Redesigning an antibody against a bacterial DUF3253 protein

The target was a bacterial DUF3253 domain-containing protein, or possibly one domain of it: MSKASDAAPDVNIQEREIETRMLELLGQRSPGSSICPSDVARSLASEERAWRALMEPVRSTAESLARRGVVRVTQGTSDVDLSQPVKGPVRIRRGADWPE

The starting antibody Fv, numbered sequentially along its heavy and light chains, was: VH: EVQLVESGGGVVQPGGSLRLSCAASGFTISKYAMHWVRQAPGKGLEWVSVILGRSGKTYYADSVKGRFSISRDDSKNSLYLQMNSLRTEDTALYYCAKEGPYRIGDVLYQRDGLDVWGQGTTVTVSS VL: QSVLTQPPSASGTPGQRVTISCSGSSSDINFDYVNWYQQLPGTAPKLLIYSNNKRPSGVPDRFSGSKSGTSASLAISGLQSEDEADYYCAAFDRISFIVFGGGTKLTVL

Backbone model:
Amino acid sequence: MSKASDAAPDVNIQEREIETRMLELLGQRSPGSSICPSDVARSLASEERAWRALMEPVRSTAESLARRGVVRVTQGTSDVDLSQPVKGPVRIRRGADWPE
Amino acid sequence: EVQLVESGGGVVQPGGSLRLSCAASGFTISKYAMHWVRQAPGKGLEWVSVILGRSGKTYYADSVKGRFSISRDDSKNSLYLQMNSLRTEDTALYYCAKEGPYRIGDVLYQRDGLDVWGQGTTVTVSS
Amino acid sequence: QSVLTQPPSASGTPGQRVTISCSGSSSDINFDYVNWYQQLPGTAPKLLIYSNNKRPSGVPDRFSGSKSGTSASLAISGLQSEDEADYYCAAFDRISFIVFGGGTKLTVL
Repeated sequence: MSKASDAAPDVNIQEREIETRMLELLGQRSPGSSICPSDVARSLASEERAWRALMEPVRSTAESLARRGVVRVTQGTSDVDLSQPVKGPVRIRRGADWPE
Repeated sequence: EVQLVESGGGVVQPGGSLRLSCAASGFTISKYAMHWVRQAPGKGLEWVSVILGRSGKTYYADSVKGRFSISRDDSKNSLYLQMNSLRTEDTALYYCAKEGPYRIGDVLYQRDGLDVWGQGTTVTVSS
Repeated sequence: QSVLTQPPSASGTPGQRVTISCSGSSSDINFDYVNWYQQLPGTAPKLLIYSNNKRPSGVPDRFSGSKSGTSASLAISGLQSEDEADYYCAAFDRISFIVFGGGTKLTVL
């Protein structure tokens, strides 16, 4: 029996839940480490359609936290601005205002 | 001990400029997000602007964006608000306020709200 | 712009319990971080509640906060004459960083 009987998954996850998971995953690693947006999405949903639907909310949350200085969004060694088109994969890192 | 003291308010004509100051004591201003909040006579609170702690990023309410500039002088432990192109609707009591420490605890990213306020400085814009 | 709505006034007599509501107009408002401020006449606002239901040191436990969905509530039990003040809810959102409610004038009869 297929579990795909529903339409495209309606992912109703609050920004606070995404923030909490993102900060938890990043905080479990050393201060110089990074995660990618899909690490967060996959931790919140196991089905591929569900966590793929979370990719945009996760990127939006990263942008919001980067606005507050809590995280940085990078490609290689450079910060990138997710409010602009960005080609290729990005990494999420602790920012200057990372909570201690 | 922990204290914020605003100054620099006054009476100015529309189109004029004022620079507000906020002297902080009892804590290091650059460790916290610092805000300006205003209150028009007989009205409620309106958020105006923030400067973030170590990152120093700045943000503004739409009503003041492009006219107001928030800044900080870490050597003087002071916050500033440069107000240009003033309008009558900018008439208000202006508070500076400190945001509480950032924390990760109890599975939550926590912000304590605006935990220290000054007593405000009055800006009157009238012709 | 996001809006937080409060009743413009509330009243009670000493010893009563009163509640003040705060509801949001937009999904951009983060109701996981609602704060409440008390403003006594002629004074600066004071942080009364943060993170929906937590009290700073020195705030009596007769002040309590709660939230449900896009609505938050401040409750004051054992109302006292010195509680007569304006009360503001506030929340963070993506657009304005902090949004304040319009305020509630509490009169103690």

Every structure and every verdict on binding here came from computation, and none was measured.

Round 1 put tryptophan in place of heavy Arg103, and the result was a loss of predicted affinity. This CDR-H3 arginine had only grazed the target's Pro99, so its contacts did not explain the loss. The variant could not be placed reliably on the target, and the starting design remained the incumbent.

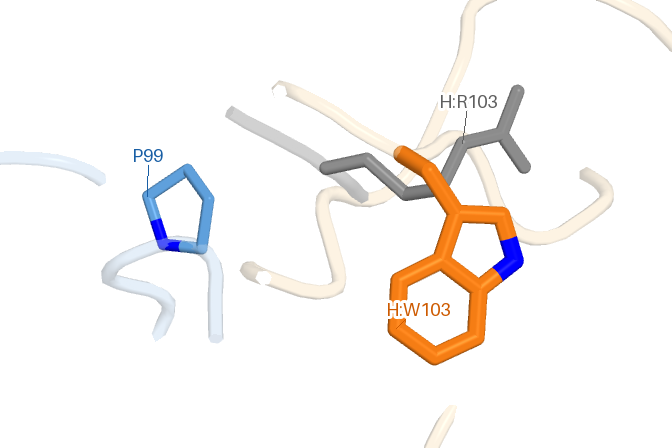
Tryptophan in place of heavy Arg103, overlaid on the earlier pose near target Pro99, with the old side chain gray, the new one orange and target residues blue. Dashes in these pictures mark polar contacts in a single prediction; the text goes by what most predictions agree on, which may be fewer bonds.

In round 2, incorporating aspartate in place of heavy Ser55 reduced predicted affinity. The serine, in CDR-H2, had hydrogen bonded to the target's Asp97 through both its backbone and its side chain. The variant's pose was uncertain, but trading a hydroxyl for a negative charge beside another aspartate probably introduced repulsion.

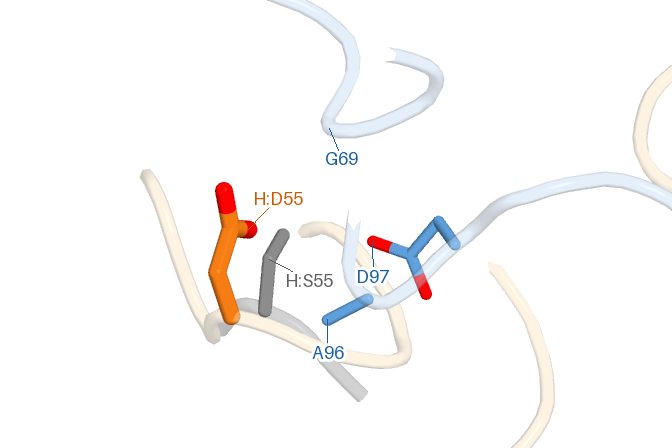
Aspartate in place of heavy Ser55, overlaid on the earlier pose with target Gly69, Ala96 and Asp97.

After round 3 put glycine in place of heavy Ser55 and glutamine in place of light Tyr33, the modelled binder held on more loosely than the incumbent. Glycine had no hydroxyl to offer the target's Asp97. Glutamine lacked the CDR-L1 ring that had rested on target Arg16 and hydrogen bonded to Glu19. Either could have mattered, and no dependable pose emerged.

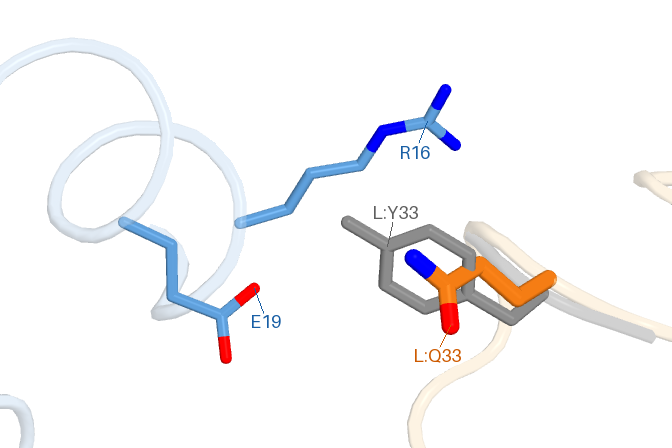
Glutamine in place of light Tyr33, overlaid on the earlier pose with target Arg16 and Glu19.

Round 4 brought histidine in place of heavy Arg54, threonine in place of heavy Tyr59, phenylalanine in place of light Tyr33 and leucine in place of light Phe97. Predicted binding deteriorated. Heavy Arg54 had gripped the target's loop from Ala96 to Trp98 and formed a salt bridge with Glu100. The three original aromatics had lain against target Arg67, Arg16 and Arg68, respectively. With so much altered and the pose unresolved, no single cause stood out.

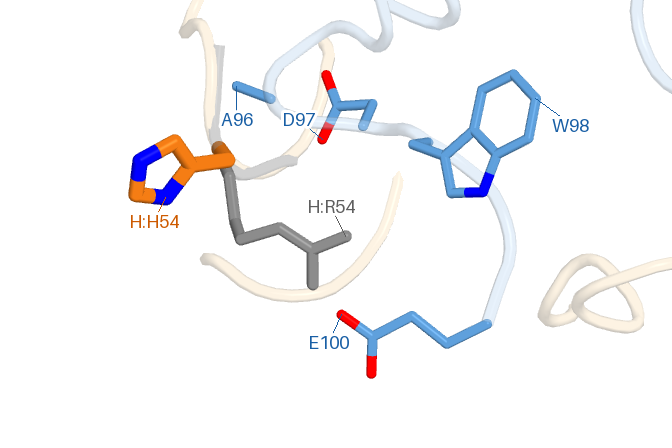
Histidine in place of heavy Arg54, overlaid on the earlier pose with target Ala96, Asp97, Trp98 and Glu100.

In round 5, the variant with arginine in place of heavy Tyr59 came out behind in predicted affinity. The CDR-H2 tyrosine had leaned on the target's Arg67 and hydrogen bonded to its backbone. The new pose was unreliable, though a positive charge facing target Arg67 and Arg68 was a plausible liability.

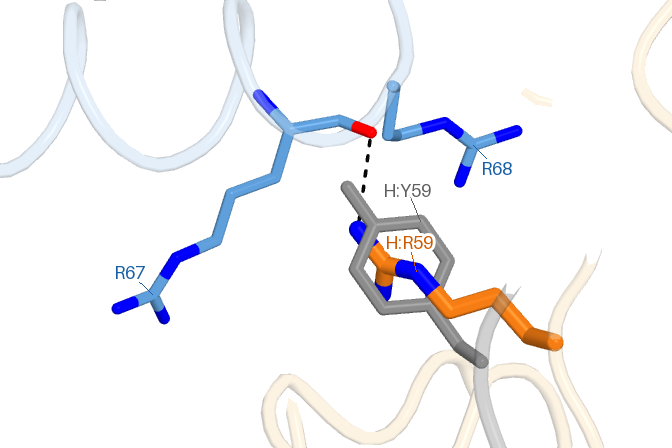
Arginine in place of heavy Tyr59, with target Arg67 and Arg68.

With phenylalanine in place of heavy Lys57, serine in place of heavy Tyr59 and isoleucine in place of heavy Leu108, the round 6 binder was expected to bind less strongly. The lysine had hydrogen bonded to the backbone of target Ala66, which a phenylalanine side chain could not do, and serine was probably too short to cover target Arg67. The leucine had merely brushed target Thr20. Again the pose was unsettled, and the starting design stayed.

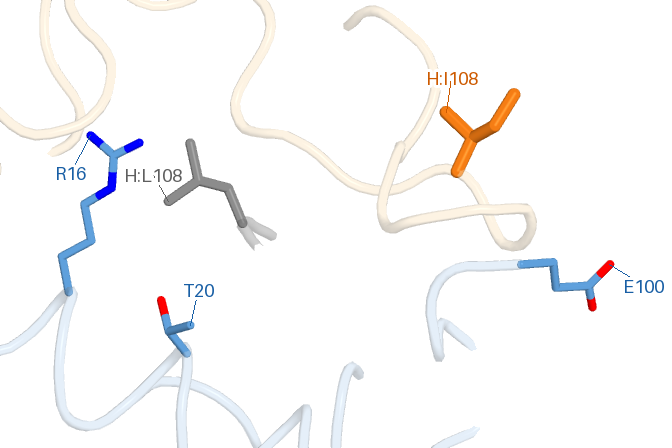
Isoleucine in place of heavy Leu108, overlaid on the earlier pose with target Arg16, Thr20 and Glu100.

Round 7 put isoleucine in place of heavy Tyr109, for a gain in predicted affinity. Both side chains sat against the target's Leu23, so the contact alone did not explain it. A compact aliphatic group in CDR-H3 may have fitted that hydrophobic spot better than a long phenol. This design became the incumbent.

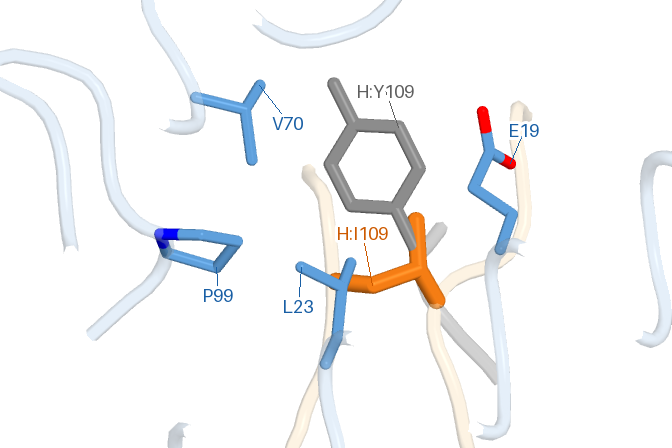
Isoleucine in place of heavy Tyr109, with target Glu19, Leu23, Val70 and Pro99.

In round 8, incorporating glycine in place of light Phe31 lowered predicted affinity. The phenylalanine had made no stable contact, and glycine only skimmed the target's Glu15. Next door, however, light Asp32 lost its packing against target Arg16, suggesting that the flexible glycine had unsettled CDR-L1.

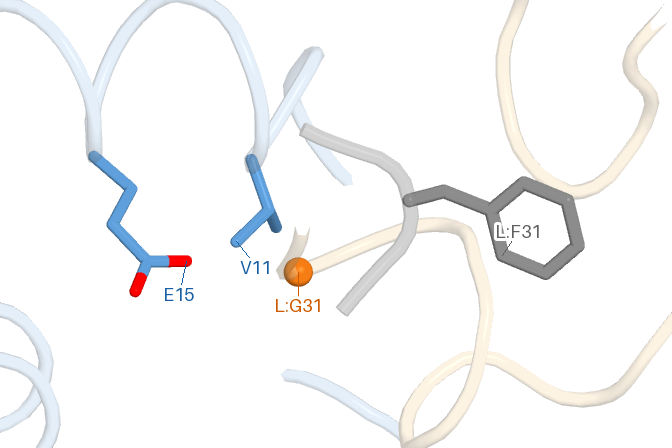
Glycine in place of light Phe31, with the old binder overlaid on the new pose near target Val11 and Glu15.

After round 9 combined lysine in place of heavy Arg54 with glycine in place of light Phe31, the computed hold was looser than the incumbent's. Lysine kept the backbone hydrogen bond to target Asp97 and gave up packing on Ala96. It also made a salt bridge to target Glu100, which the arginine no longer did in the incumbent. But light Asp32 again came off target Arg16, and the glycine could have accounted for the loss by itself.

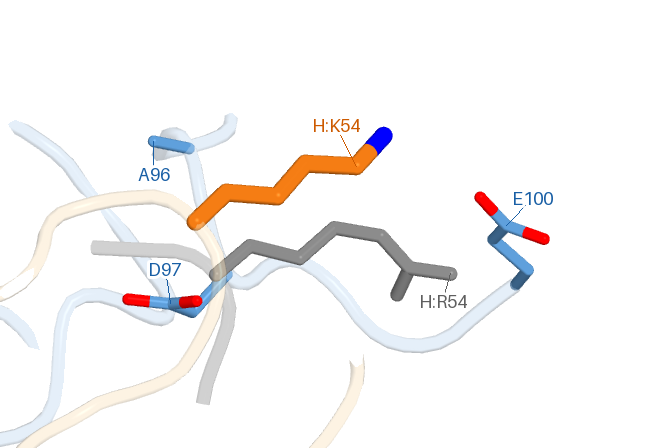
Lysine in place of heavy Arg54, with target Ala96, Asp97 and Glu100.

Round 10 stayed within the heavy chain, with leucine in place of Ala33, proline in place of Gly53, lysine in place of Arg54 and glutamate in place of Leu108. Predicted binding improved. Proline settled against target Asp97, which glycine had hardly reached, and may have stiffened CDR-H2. Lysine again paired with target Glu100. The new leucine in CDR-H1 grazed target Arg68, while the glutamate made no lasting contact.

The pose also shifted. Heavy Ile104 reached target Leu23 and heavy Arg111 hydrogen bonded to target Ser64. Light Asp32 left target Arg16 and came near the like charge of Glu15, while heavy Lys57 and light Arg94 lost their bonds to target Ala66 and Glu15, respectively. The credit could not be divided, and all four replacements were carried forward.

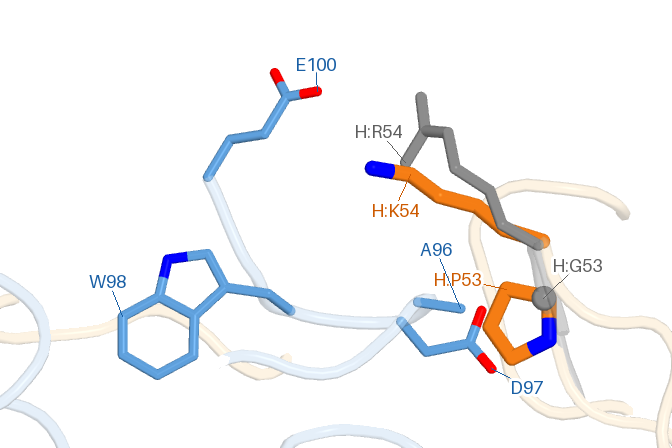
Lysine in place of heavy Arg54 and proline in place of heavy Gly53, with target Ala96, Asp97, Trp98 and Glu100.

The round 11 variant had isoleucine in place of heavy Tyr102, glycine in place of light Asn30 and serine in place of light Ile95, and its predicted affinity came out ahead. The tyrosine's packing and hydrogen bond with target Glu19 gave way to a faint touch on Arg16, and neither new light residue engaged the target. The benefit may have been indirect: light Phe31 now lay against target Ser60 and Glu63, and heavy Lys54 bonded to the backbone of target Trp98. All three replacements entered the incumbent.

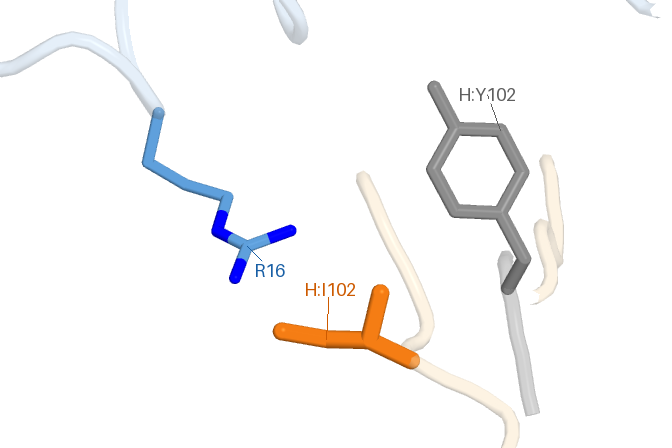
Isoleucine in place of heavy Tyr102, with the old binder overlaid on the new pose near target Arg16.

Given tyrosine in place of heavy Ile104, methionine in place of heavy Val107 and asparagine in place of heavy Arg111, the round 12 binder was predicted to bind less strongly. The isoleucine had spanned target Arg16, Glu19, Thr20 and Leu23, whereas tyrosine kept only Thr20. Methionine added target Trp98 to valine's contacts with Leu23 and Pro99. The short, neutral asparagine lost arginine's salt bridge to target Glu19 and hydrogen bond to Ser64, which probably outweighed any relief from repulsion by target Arg16 and Arg68.

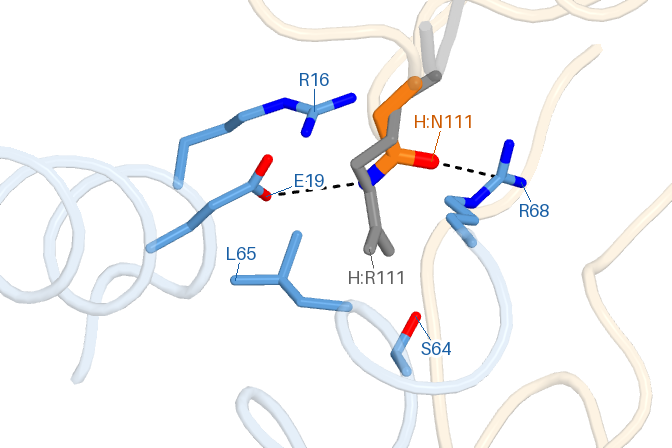
Asparagine in place of heavy Arg111, with target Arg16, Glu19, Ser64, Leu65 and Arg68.

Round 13 put glycine in place of light Phe31 in the current incumbent, and predicted affinity fell. This time the ring had contacts to lose, on target Ser60 and Glu63, and glycine retained only a trace of the first. New polar bonds to target Arg16 and Ser60 formed elsewhere, but light Arg94 and Ser96 lost their bonds to target Leu82 and Arg67, respectively.

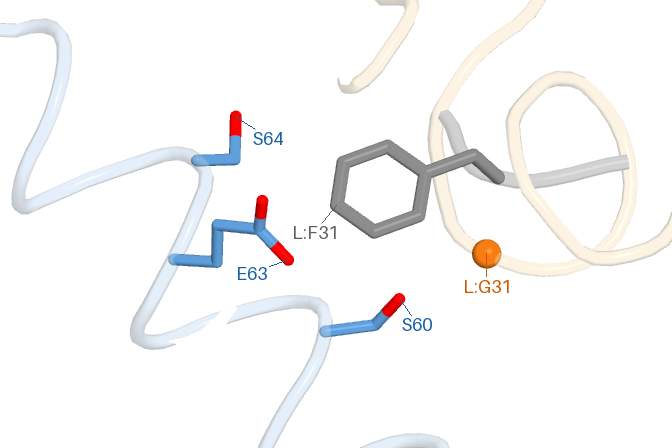
Glycine in place of light Phe31, with target Ser60, Glu63 and Ser64.

In round 14, incorporating asparagine in place of light Asp32 sharply reduced predicted affinity. Aspartate had hydrogen bonded to target Ser64, while asparagine only brushed it, Glu15 and Ser60. Light Phe31 picked up target Glu56 and Pro57, but heavy Lys54, Tyr59 and Arg111 lost bonds to target Glu100, Arg67 and Ser64, respectively. The two side chains were nearly the same size, so the charge may have helped position the wider interface.

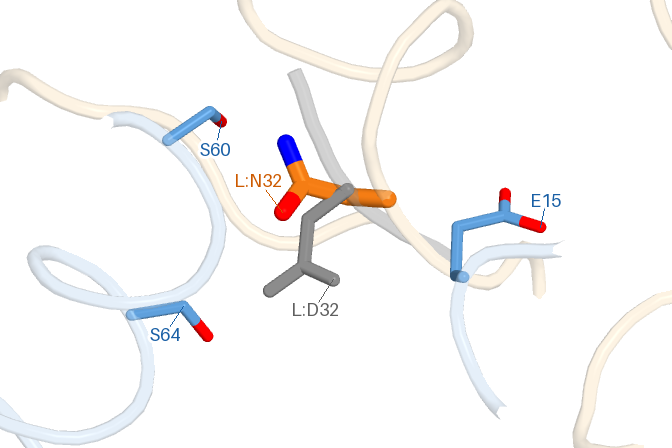
Asparagine in place of light Asp32, with target Glu15, Ser60 and Ser64.

After round 15 put tryptophan in place of heavy Ile104, asparagine in place of heavy Asp112 and tyrosine in place of light Phe92, the modelled grip was looser than the incumbent's. Tryptophan kept target Leu23 and reached Glu24 but abandoned Arg16, Glu19 and Thr20. In CDR-L3, the ring at light 92 moved from target Ser64 and Arg67 to Arg68, and light Ser96 lost its bond to target Arg67. Heavy 112 had no steady contact in either form. Either enlarged side chain may have fitted poorly.

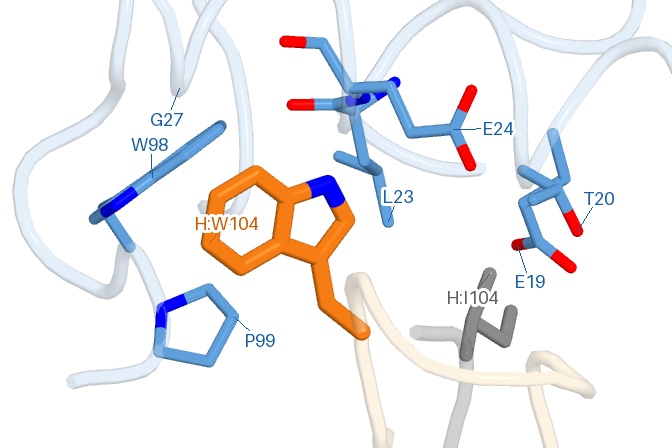
Tryptophan in place of heavy Ile104, with target Glu19, Thr20, Leu23, Glu24, Gly27, Trp98 and Pro99.

Round 16 paired glutamine in place of heavy Tyr59 with tyrosine in place of heavy Ile104, and predicted binding remained about the same. Glutamine preserved the bond to the backbone of target Arg67 and traded packing for a second hydrogen bond to that residue. Tyrosine covered all four of isoleucine's target partners and hydrogen bonded to Glu19, so a ring could fit here after all. Light Ser96 lost its bond to target Arg67, and the incumbent stayed.

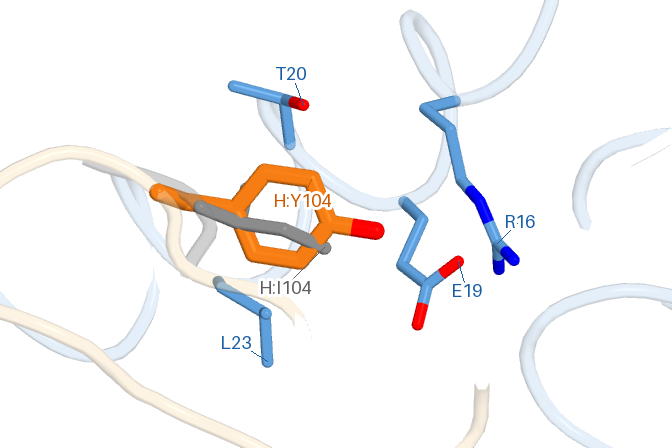
Tyrosine in place of heavy Ile104, with target Arg16, Glu19, Thr20 and Leu23.

The round 17 variant, with leucine in place of heavy Ile109 and glycine in place of light Arg94, came out far behind in predicted affinity. Leucine met the same target residues as isoleucine: Leu23, Val70 and Pro99. Glycine kept the backbone bond to target Arg67 but lost the salt bridge to Glu63 and the hydrogen bond to Leu82's backbone. Light Lys67 and Ser96 also let go of target Glu15 and Arg67, respectively. Removing the arginine was the likelier cause, though it was not tested alone.

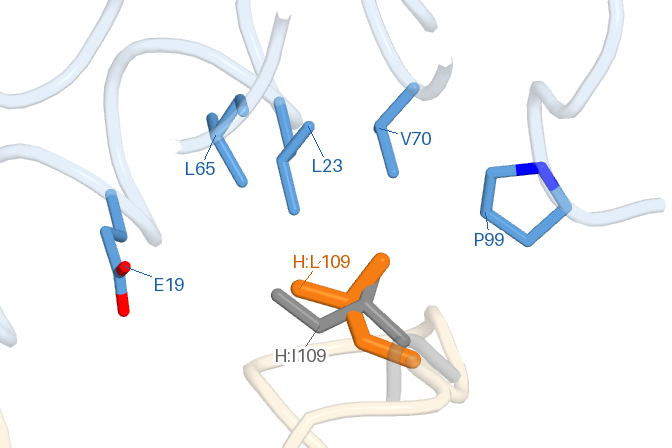
Leucine in place of heavy Ile109, with target Glu19, Leu23, Leu65, Val70 and Pro99.

With asparagine in place of light Asp28 and leucine in place of light Phe31, the round 18 binder was expected to bind more strongly. Light 28 made no stable contact either way, and leucine kept the ring's packing against target Ser60 and Glu63. Light Asp32 now nestled against target Ser64, and light Arg94 against target Glu63 and Ser83, although hydrogen bonds to the backbones of target Arg67 and Leu82 were lost. The light chain may have seated more snugly. Both replacements were kept, with neither separately credited.

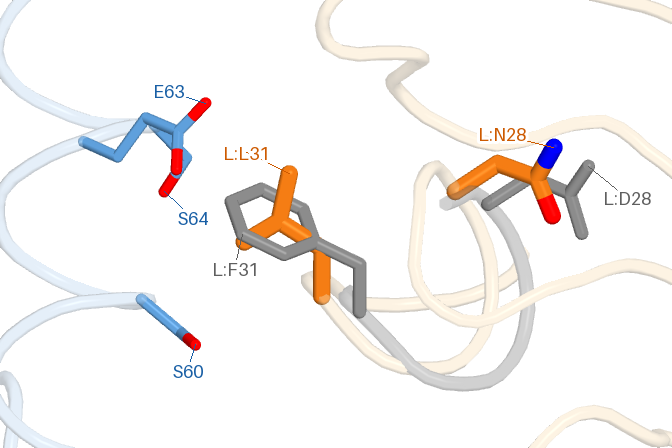
Leucine in place of light Phe31 and asparagine in place of light Asp28, with target Ser60, Glu63 and Ser64.

That design, carrying the replacements from rounds 7, 10, 11 and 18, was the best overall. It had a confidently modelled interface and was predicted to bind far better than the start: VH: EVQLVESGGGVVQPGGSLRLSCAASGFTISKYLMHWVRQAPGKGLEWVSVILPKSGKTYYADSVKGRFSISRDDSKNSLYLQMNSLRTEDTALYYCAKEGPIRIGDVEIQRDGLDVWGQGTTVTVSS VL: QSVLTQPPSASGTPGQRVTISCSGSSSNIGLDYVNWYQQLPGTAPKLLIYSNNKRPSGVPDRFSGSKSGTSASLAISGLQSEDEADYYCAAFDRSSFIVFGGGTKLTVL

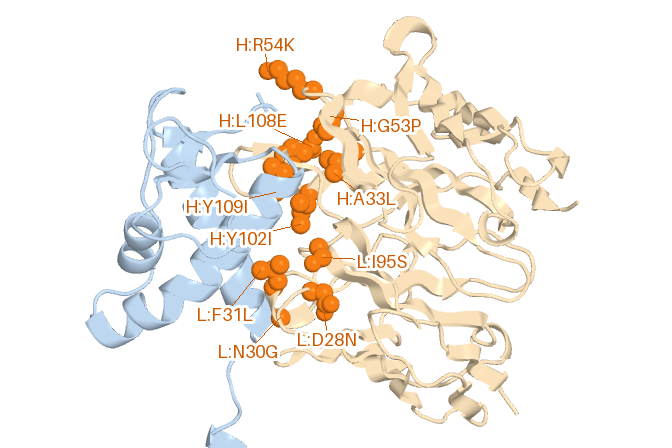
The final complex, with the target pale blue, the binder pale orange and side chains that differ from the start as orange spheres.

The predictions favored aliphatic side chains at heavy 104, 107 and 109 over the target's hydrophobic patch of Leu23, Val70 and Pro99. Isoleucine at heavy 109 was the only gain traced to one replacement. Around the target's acidic Asp97 and Glu100, the favored design had heavy Pro53, a positive charge at heavy 54 and a hydroxyl at heavy 55.

Along the target's helices, the predictions favored complementary charges: heavy Arg111 with target Glu19, light Arg94 with target Glu63, light Lys67 with target Glu15, and heavy Glu99 with target Arg68. Heavy Tyr59 and light Tyr33, Phe92 and Phe97 laid rings against the target's arginines, though glutamine at heavy 59 was tolerated in one pairing. Light 31 did best with a hydrophobic side chain, and light 32 with aspartate beside target Ser64.

The clearest things to avoid were asparagine at light 32, glycine at light 31, tryptophan at heavy 103, and like charges facing the target at heavy 55 or 59. Stripping the arginine from light 94 or heavy 111 also accompanied predicted losses, though only in combination with other replacements.